The target is YfaZ from Acidihalobacter.

Target sequence: MRLSIIAGTVLLAASSAAMANGLDFQLSNKTAQLTFLTDSGLLGYSGAQLSFGGFTNSNNDYMGEVGLLVQGIPAGRSPLTFGLGVNAYAAHIHQWQDNVQALAISGLAKYTIPNRMPMAVVLDAHYAPEITTFSSGKSFTDVGLNYQIEVTPGATAYAGYRLLQTNVKNHGEYNLDDGFHVGIRLAF

Starting binder sequence: QPPASSEELRRLIAAVERIEKTGVAPSAARLLRKLIENALEYKENGGVTFAEFPARSSRLFIDAVKAD

The predicted pose of the binder on its target:
Amino acid sequence: MRLSIIAGTVLLAASSAAMANGLDFQLSNKTAQLTFLTDSGLLGYSGAQLSFGGFTNSNNDYMGEVGLLVQGIPAGRSPLTFGLGVNAYAAHIHQWQDNVQALAISGLAKYTIPNRMPMAVVLDAHYAPEITTFSSGKSFTDVGLNYQIEVTPGATAYAGYRLLQTNVKNHGEYNLDDGFHVGIRLAF
Amino acid sequence: QPPASSEELRRLIAAVERIEKTGVAPSAARLLRKLIENALEYKENGGVTFAEFPARSSRLFIDAVKAD
């Protein structure tokens, strides 16, 4: 039953993305996430990344997310890249049968390591305050820190840490993810 | 970031297959290999199956999660 709900959520997100240019697969001992990535040209203007993801953890929680992210390089040859965007989340917490939906503001900072290998450190942060968190949720936080390496043109491996946290009415702070992971991102 | 070529995707598949044979996290490696194979098929088929790539990828992911 829960896996059928996860299937439905991921298929709905995949159906709305009719055409995908990239894939991100992230895995830990307790979590898995699959994310489809495409250009915002699907929405009528180009230059932003549109993402659709499905997440599950070992507590039988599941979550879908849809994101839009604009990235830019500061003037000159700076090793820093910044991004700004929005993310929408819909999560089901199995333990209490609670649902949380959230609209978050997103920020990204990427430091490209100046060496011969295409390596970078990426910090991403997403926050939804109470006014944009709904149902059983009071807030929603998604923060990641990742070390990445481009193993071939169009394929990036990474390892890092993610805190995926919501404050739930009557139950307090709940972590959907709080751990280390590995992943790969493909552009094709 | 430039997209991966078909040849680069084939090399990545081979690398993941070698990892799969080591027995370190073989179910995860198998899933990753099949996801990359699906991406290669989509790329080489010119995208004519416009909803099929995400649907196949989603089904592979869900089936792997159910096995764990």
């Amino acid at each position: 039953m829960r896996l059928s709900i996860i299937a439905g959520t991921v298929l709905l997100a995949a159906s709305s993305a009719a055409m995908a240019n990239g894939l991100d697969f992230q895995l830990s001992n307790k979590t898995a996430q699959l994310t489809f990535l495409t250009d915002s040209g699907l929405l009528g203007y180009s230059g932003a990344q549109l993402s659709f993801g499905g997440f599950t953890n070992s507590n039988n929680d599941y979550m879908g997310e849809v994101g839009l992210l604009v990235q830019g390089i500061p003037a000159g040859r700076s090793p820093l890249t910044f991004g700004l965007g929005v993310n929408a989340y819909a999560a089901h917490i199995h333990q209490w049968q609670d649902n949380v939906q959230a609209l978050a503001i997103s920020g990204l900072a990427k430091y490209t390591i100046p060496n011969r290998m295409p390596m970078a450190v990426v910090l991403d942060a997403h926050y939804a305050p109470e006014i944009t968190t709904f149902s059983s949720g009071k807030s929603f936080t998604d923060v990641g820190l990742n070390y990445q390496i481009e193993v071939t043109p169009g394929a990036t491996a990474y390892a890092g840490y993610r805190l995926l946290q919501t404050n739930v009415k009557n139950h307090g702070e709940y972590n959907l993810d709080d751990g280390f992971h590995v992943g790969i991102r493909l552009a094709f | 970031q430039p997209p991966a070529s078909s040849e680069e995707l084939r090399r990545l598949i081979a690398a993941v297959e070698r990892i799969e044979k080591t027995g370190v996290a073989p179910s995860a490696a198998r899933l990753l290999r099949k996801l990359i194979e699906n991406a290669l098929e989509y790329k080489e088929n010119g995208g004519v199956t416009f909803a099929e790539f995400p649907a196949r990828s989603s089904r592979l992911f869900i089936d792997a999660v159910k096995a764990d």

Every structure here is modelled, and every effect on binding is a computed judgment of the predicted interface rather than a measurement.

What does Lys43Arg, in the binder's second helix, do to the starting design? The mutant ranks lower. Lys43 forms a hydrogen bond to the backbone of target Phe188, whereas arginine only grazes that residue. The positive charge is conserved, so the likely cost is geometric, with the broad guanidinium group failing to take the place of lysine's amine. The starting design remains the template, the best design so far, on which each mutant is built.

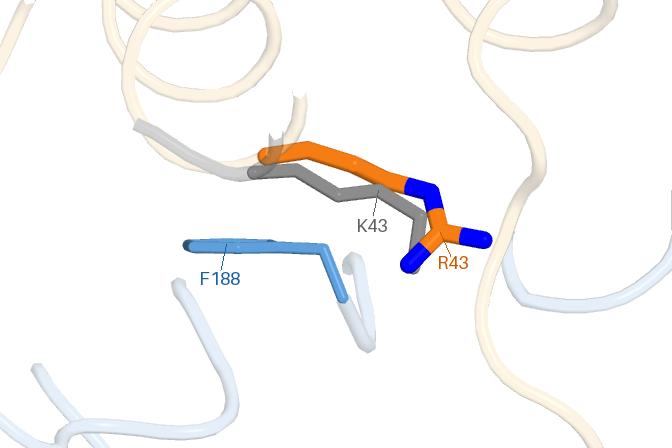
Lys43Arg beside target Phe188, with the old side chain in gray, the new one in orange and the target in blue. In every panel, a dashed line is a polar contact in that particular model; the discussion ignores those that don't recur across predictions.

How does Ala4Pro/Leu32Trp fare, changing the binder's opening loop and second helix? It ranks far lower. In the template, Ala4 rests against target Gly154 and shares a backbone hydrogen bond with target Ala187, while Leu32 meets target Ile184. The mutant cannot be placed reliably on the target. Proline restricts the backbone and lacks an amide hydrogen, and tryptophan needs much more room than leucine, so either could be responsible.

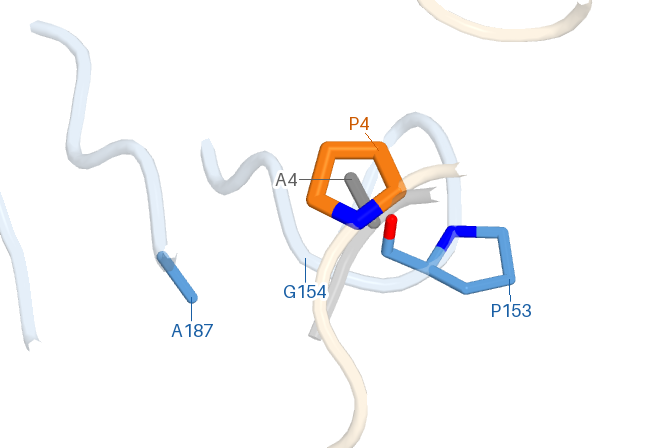
Ala4Pro with target Pro153, Gly154 and Ala187.

What about Ala39Asn alone, in the second helix? This is predicted to diminish binding sharply. The methyl group of Ala39 lies against target Phe188, and with asparagine there, no trustworthy arrangement of the complex emerges. A reasonable inference is that a polar amide, which needs hydrogen-bond partners, is poorly suited to a spot against an aromatic residue.

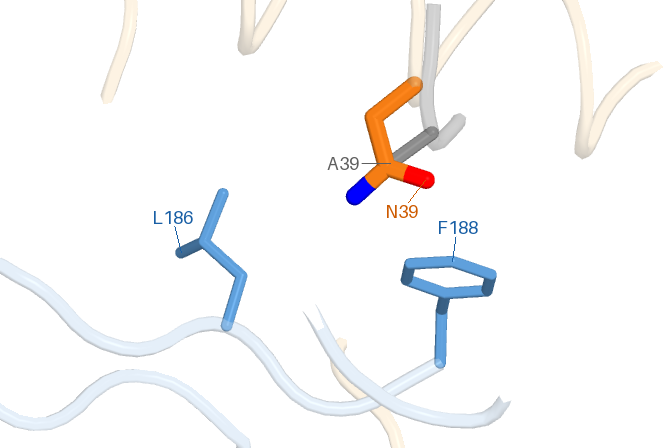
Ala39Asn with target Leu186 and Phe188.

Where does Ala4Arg/Leu35Ile, in the loop and second helix, land? It ranks far below the template. Binder Leu35 normally contacts Leu23, Phe25 and Leu34 on the target's strands, but the mutant's position is too uncertain for new contacts to be read. Arginine may crowd the close approach that Ala4 makes to the target, and isoleucine, branched next to the backbone, may fit the hydrophobic patch less well. The pair cannot separate these explanations.

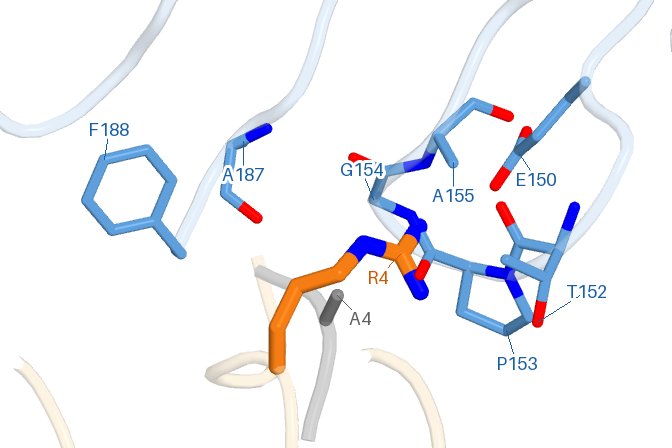
Ala4Arg, laid onto the template's pose, among target residues including Glu150, Gly154, Ala187 and Phe188.

What happens with Ala4Leu/Phe61Leu, in the loop and third helix? The pair is predicted to destabilize the complex severely. Binder Phe61 spreads across target Phe25, Ala32, Gln33 and Leu34, a surface that leucine may be too small to cover. At binder position 4, the same amino acid adds bulk. With no dependable model of the bound mutant, both remain possible causes.

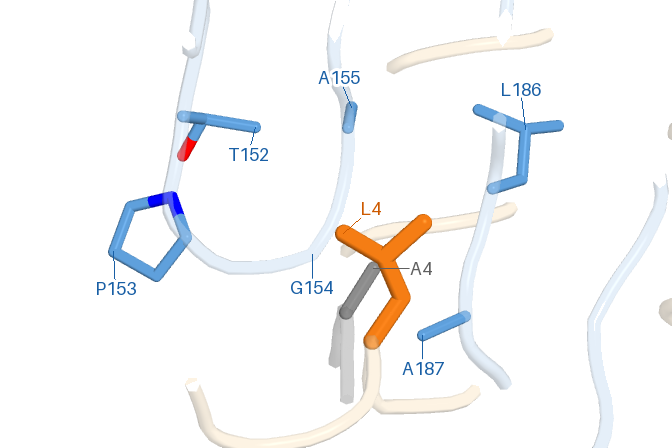
Ala4Leu with target Thr152 through Ala155, Leu186 and Ala187.

And Leu35Ile/Phe61His, in the second and third helices? Predicted binding is greatly diminished, and the binder finds no well-defined place on the target. Both original side chains touch target Phe25 and Leu34, so the substitutions alter a shared hydrophobic patch. Histidine keeps a ring, but a smaller and more polar one, which probably suits that patch poorly. Its effect cannot be told apart from that of the isoleucine.

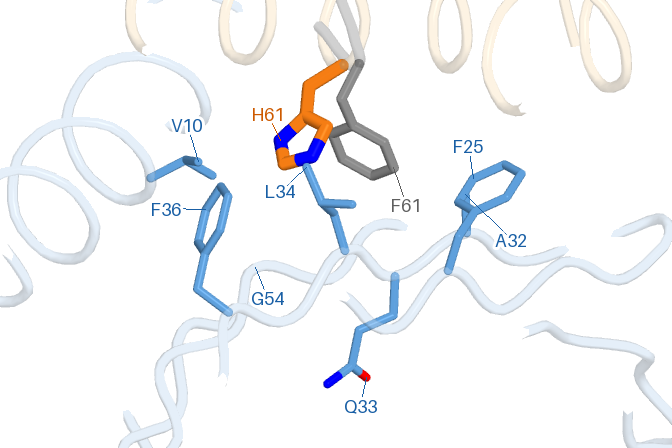
Phe61His, laid onto the template's pose, among target residues including Phe25, Ala32, Gln33 and Leu34.

How does the complex respond to Phe53Met in the third helix? This mutant ranks lower. Methionine reaches target Phe36 and Phe188 just as phenylalanine does, and binder Gln1 even gains a contact with target Gly154. The contacts alone therefore do not explain the drop. Perhaps a rigid, flat ring fits between aromatic neighbours better than a flexible chain does.

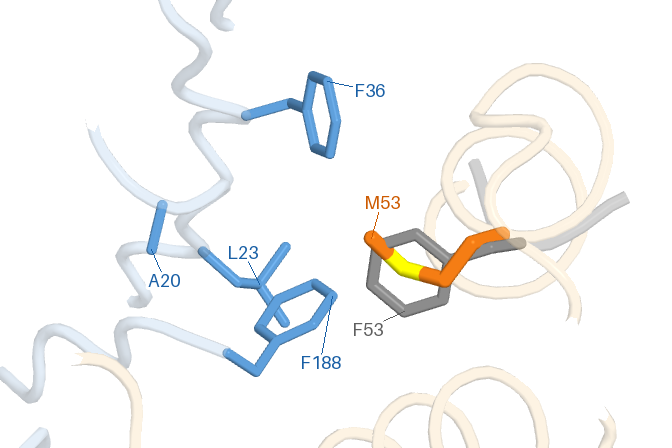
Phe53Met with target Ala20, Leu23, Phe36 and Phe188.

What follows from Lys43Leu/Phe50Leu, in the second and third helices? The design ranks much lower. Leucine's side chain cannot supply the hydrogen bond from Lys43 to the backbone of target Phe188, and Leu43 makes no lasting contact in its place. Leu50 touches target Ala17 and Met19, whereas Phe50 has no consistent partner in the template. New contacts thus need not mean a better design, although the loss cannot be assigned to either substitution alone.

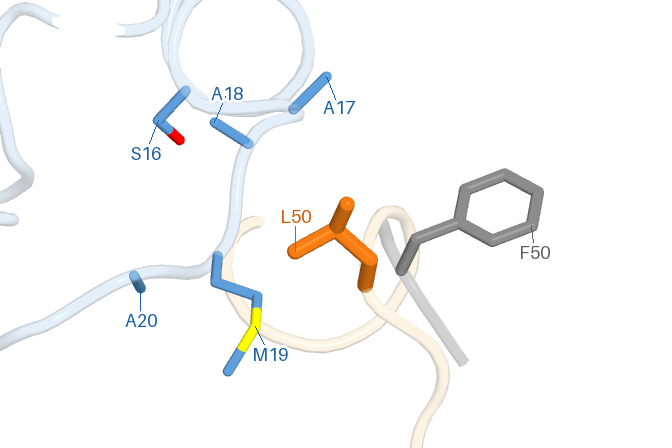
Phe50Leu with the target stretch from Ser16 to Ala20.

What should we expect of Glu8Tyr/Ala55Met, in the first and third helices? The prediction is a strongly destabilized complex. Glu8 leans on target Pro153 in the template, and Ala55 has no persistent contact with the target. The mutant adds bulk at both sites and removes a negative charge, but its placement is too doubtful to show which change matters.

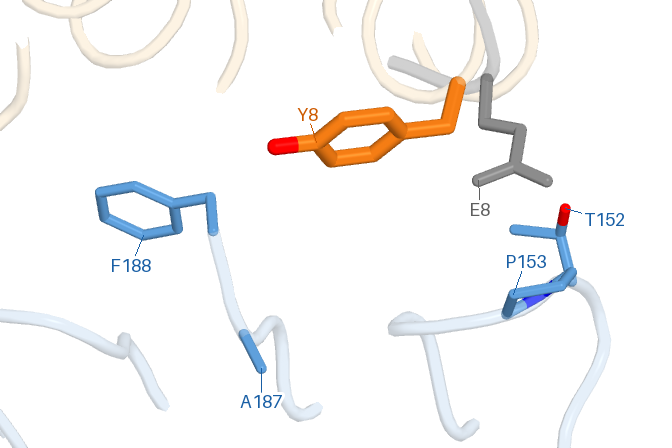
Glu8Tyr, laid onto the template's pose, with target Thr152, Pro153, Ala187 and Phe188.

How does Ala4Val/Leu9Val, in the loop and first helix, compare? It ranks far lower, with no reliable bound arrangement. Leu9 only brushes target Phe188 in the template, though valine there could weaken the binder's own helix. Valine at position 4 may hinder the loop's approach to target Gly154 and Ala187. Every mutant replacing binder Ala4 has so far fallen steeply, but always with a second substitution present.

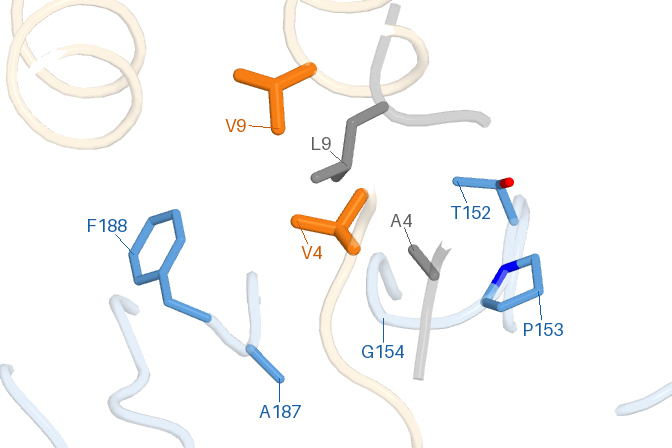
Ala4Val/Leu9Val with target Thr152, Pro153, Gly154, Ala187 and Phe188.

What does Pro54Lys do in the third helix? It is predicted to boost binding greatly. Pro54 touches target Ala14 and Phe36, and lysine keeps only the contact with Phe36. The gains appear elsewhere, as binder Tyr42 settles against target Asn21 and binder Phe50 against target Asn21 and Thr38. Proline cannot donate a backbone hydrogen bond and constrains a helix, so replacing it may let this region seat differently, though lysine itself may also contribute. This mutant becomes the template.

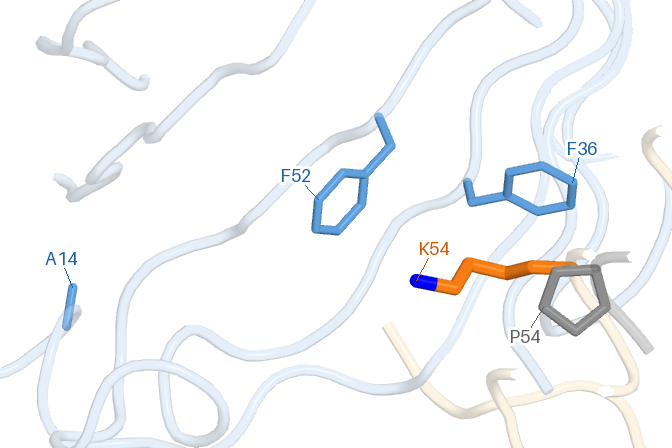
Pro54Lys with target Ala14, Phe36 and Phe52.

On this template, what is the effect of Ala4Ile in the loop? The mutant ranks far lower. Isoleucine keeps the contact with target Gly154 and the backbone hydrogen bond to target Ala187, and it also reaches target Phe188. Binder Glu8 gains packing and a hydrogen bond with target Thr152. In the second helix, however, binder Leu32, Leu35 and Ile36 lose their respective contacts with target Ile184, Leu23 and Leu186. Here position 4 is changed alone, and the pattern suggests that extra bulk in the loop shifts the helix away from its hydrophobic partners.

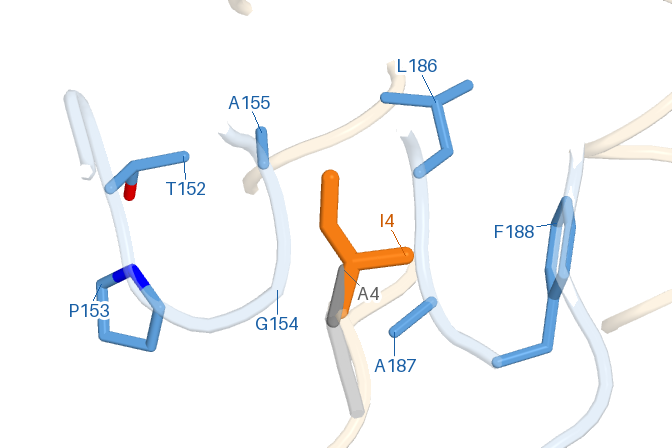
Ala4Ile with target Thr152 through Ala155 and Leu186 through Phe188.

What comes of reversing a charge in the second helix with Lys43Asp? It is predicted to diminish binding. In the current template Lys43 only skims target Phe188, and aspartate has no sustained contact at all. Binder Tyr42 also loses its packing against target Asn21. Since arginine, leucine and aspartate all appear in lower-ranked mutants, lysine's particular combination of shape and charge may matter even when its direct contact is slight.

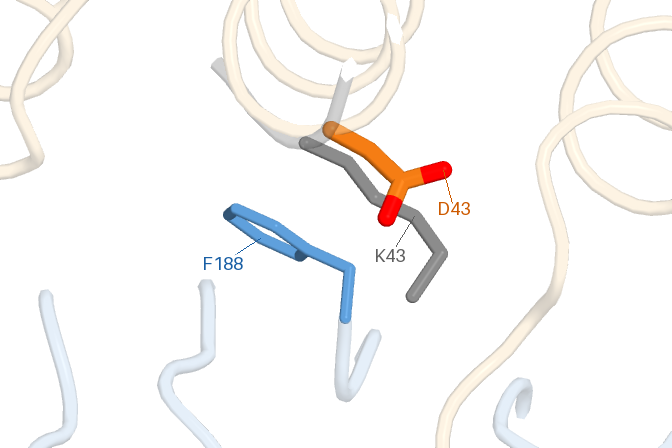
Lys43Asp beside target Phe188.

Where does Pro2His/Leu32Met, in the loop and second helix, stand? It ranks much lower than the template. His2 preserves the backbone hydrogen bond with target Gly154, and Met32 lies against target Phe25 and Ile184, as Leu32 does in this template. These unchanged contacts leave the result unexplained. Both new residues are more flexible than those they replace, which is one possible cost.

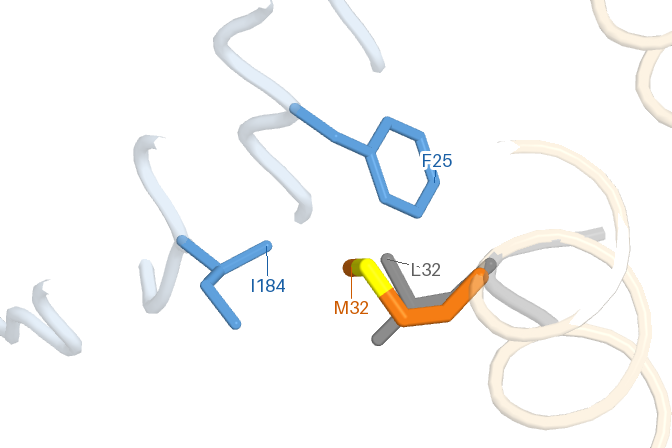
Leu32Met with target Phe25 and Ile184.

What about Pro3Arg/Ala39Val, also in the loop and second helix? Together they are predicted to stabilize the complex. Arg3 retains proline's contact with target Phe188 and extends to target Ala20, while Val39 sits against Phe188 as alanine does. Binder Pro2 trades its backbone hydrogen bond with target Gly154 for packing against target Pro153, and binder Leu35 loses target Leu23. Binder Tyr42 no longer packs against target Asn21, though it is hydrogen-bonded to it.

Valine offers a larger nonpolar surface, which could explain why it is accommodated where asparagine is not. The gain could equally come from the reach of arginine. Both substitutions are carried into the new template.

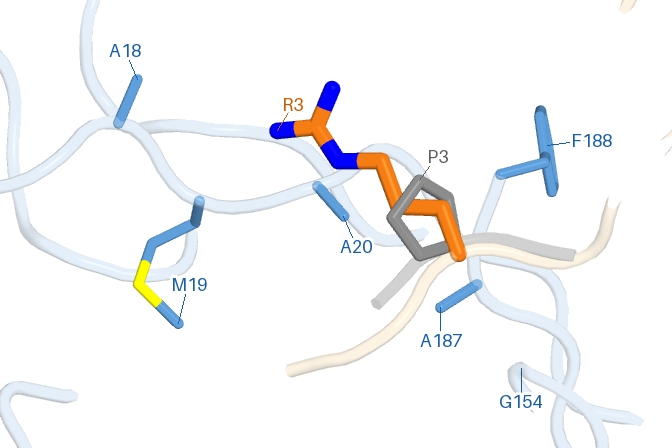
Pro3Arg with target Ala18, Met19, Ala20, Gly154, Ala187 and Phe188.

How does Leu12Ile/Lys54Phe, in the first and third helices, turn out? It ranks lower, and the template stays. Leu12 lightly touches target Ala155 and Leu186, and isoleucine adds equally faint contacts with target Thr152 and Ile184. Phe54 keeps lysine's contact with target Phe36 and adds target Phe52, while binder Glu8 gains a hydrogen bond to target Thr152. Against this, binder Tyr42 loses its hydrogen bond to target Asn21, and binder Phe50 leaves target Thr38. These pairings strengthened with Pro54Lys, so their loss may outweigh the additions, whichever substitution causes it.

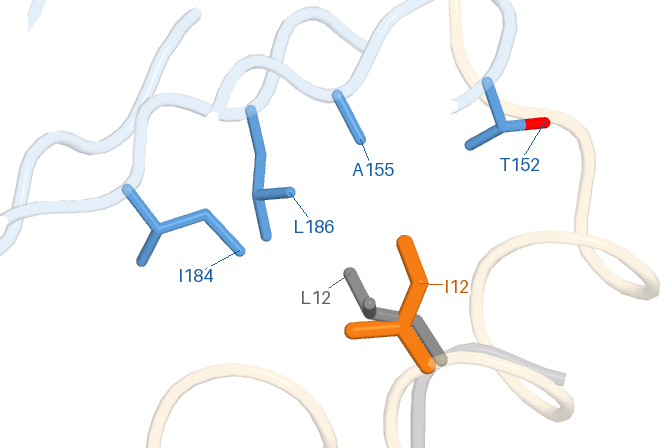
Leu12Ile with target Thr152, Ala155, Ile184 and Leu186.

The best design overall is Pro3Arg/Ala39Val/Pro54Lys, which ranks far higher than the start and has a confidently predicted interface.

Final binder sequence: QPRASSEELRRLIAAVERIEKTGVAPSAARLLRKLIENVLEYKENGGVTFAEFKARSSRLFIDAVKAD

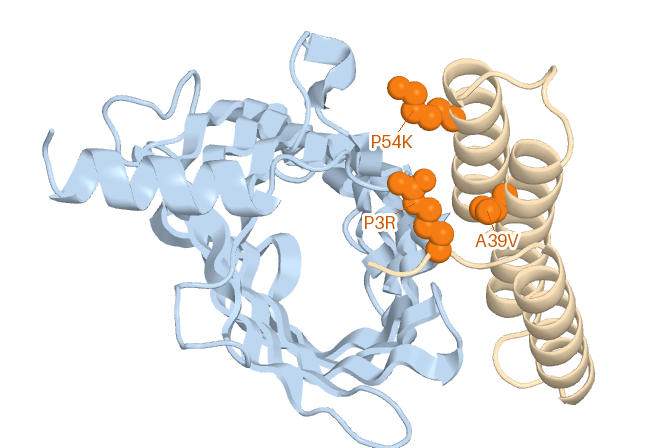
The whole final complex, with the target in pale blue, the binder in pale orange and the side chains of Pro3Arg/Ala39Val/Pro54Lys as orange spheres.

What, then, does YfaZ want from a binder? The predictions favor nonpolar side chains laid across its strands. From the binder's second helix, Leu31, Leu32, Leu35 and Ile36 cover target Phe25, Leu34, Ile184 and Leu186. From the third, Phe53 spans target Leu23, Phe36 and Phe188, and Phe61 covers the patch around target Phe25 and Leu34. Phenylalanine is favored over methionine at binder position 53, while the case for keeping binder Leu32, Leu35 and Phe61 rests on paired substitutions.

Target Phe188 is a hub, surrounded by binder Arg3, Val39, Tyr42, Phe50 and Phe53. On the binder, the predictions favor a small nonpolar residue at 39, lysine at 43, and alanine at 4, where the backbone pairs with target Ala187. They also favor lysine at 54, with Tyr42 and Phe50 engaging the target around Asn21 and Thr38. They disfavor bulk at binder position 4, a polar amide at 39 and proline at 54, along with changes that add local contacts while pulling the helices from their established partners.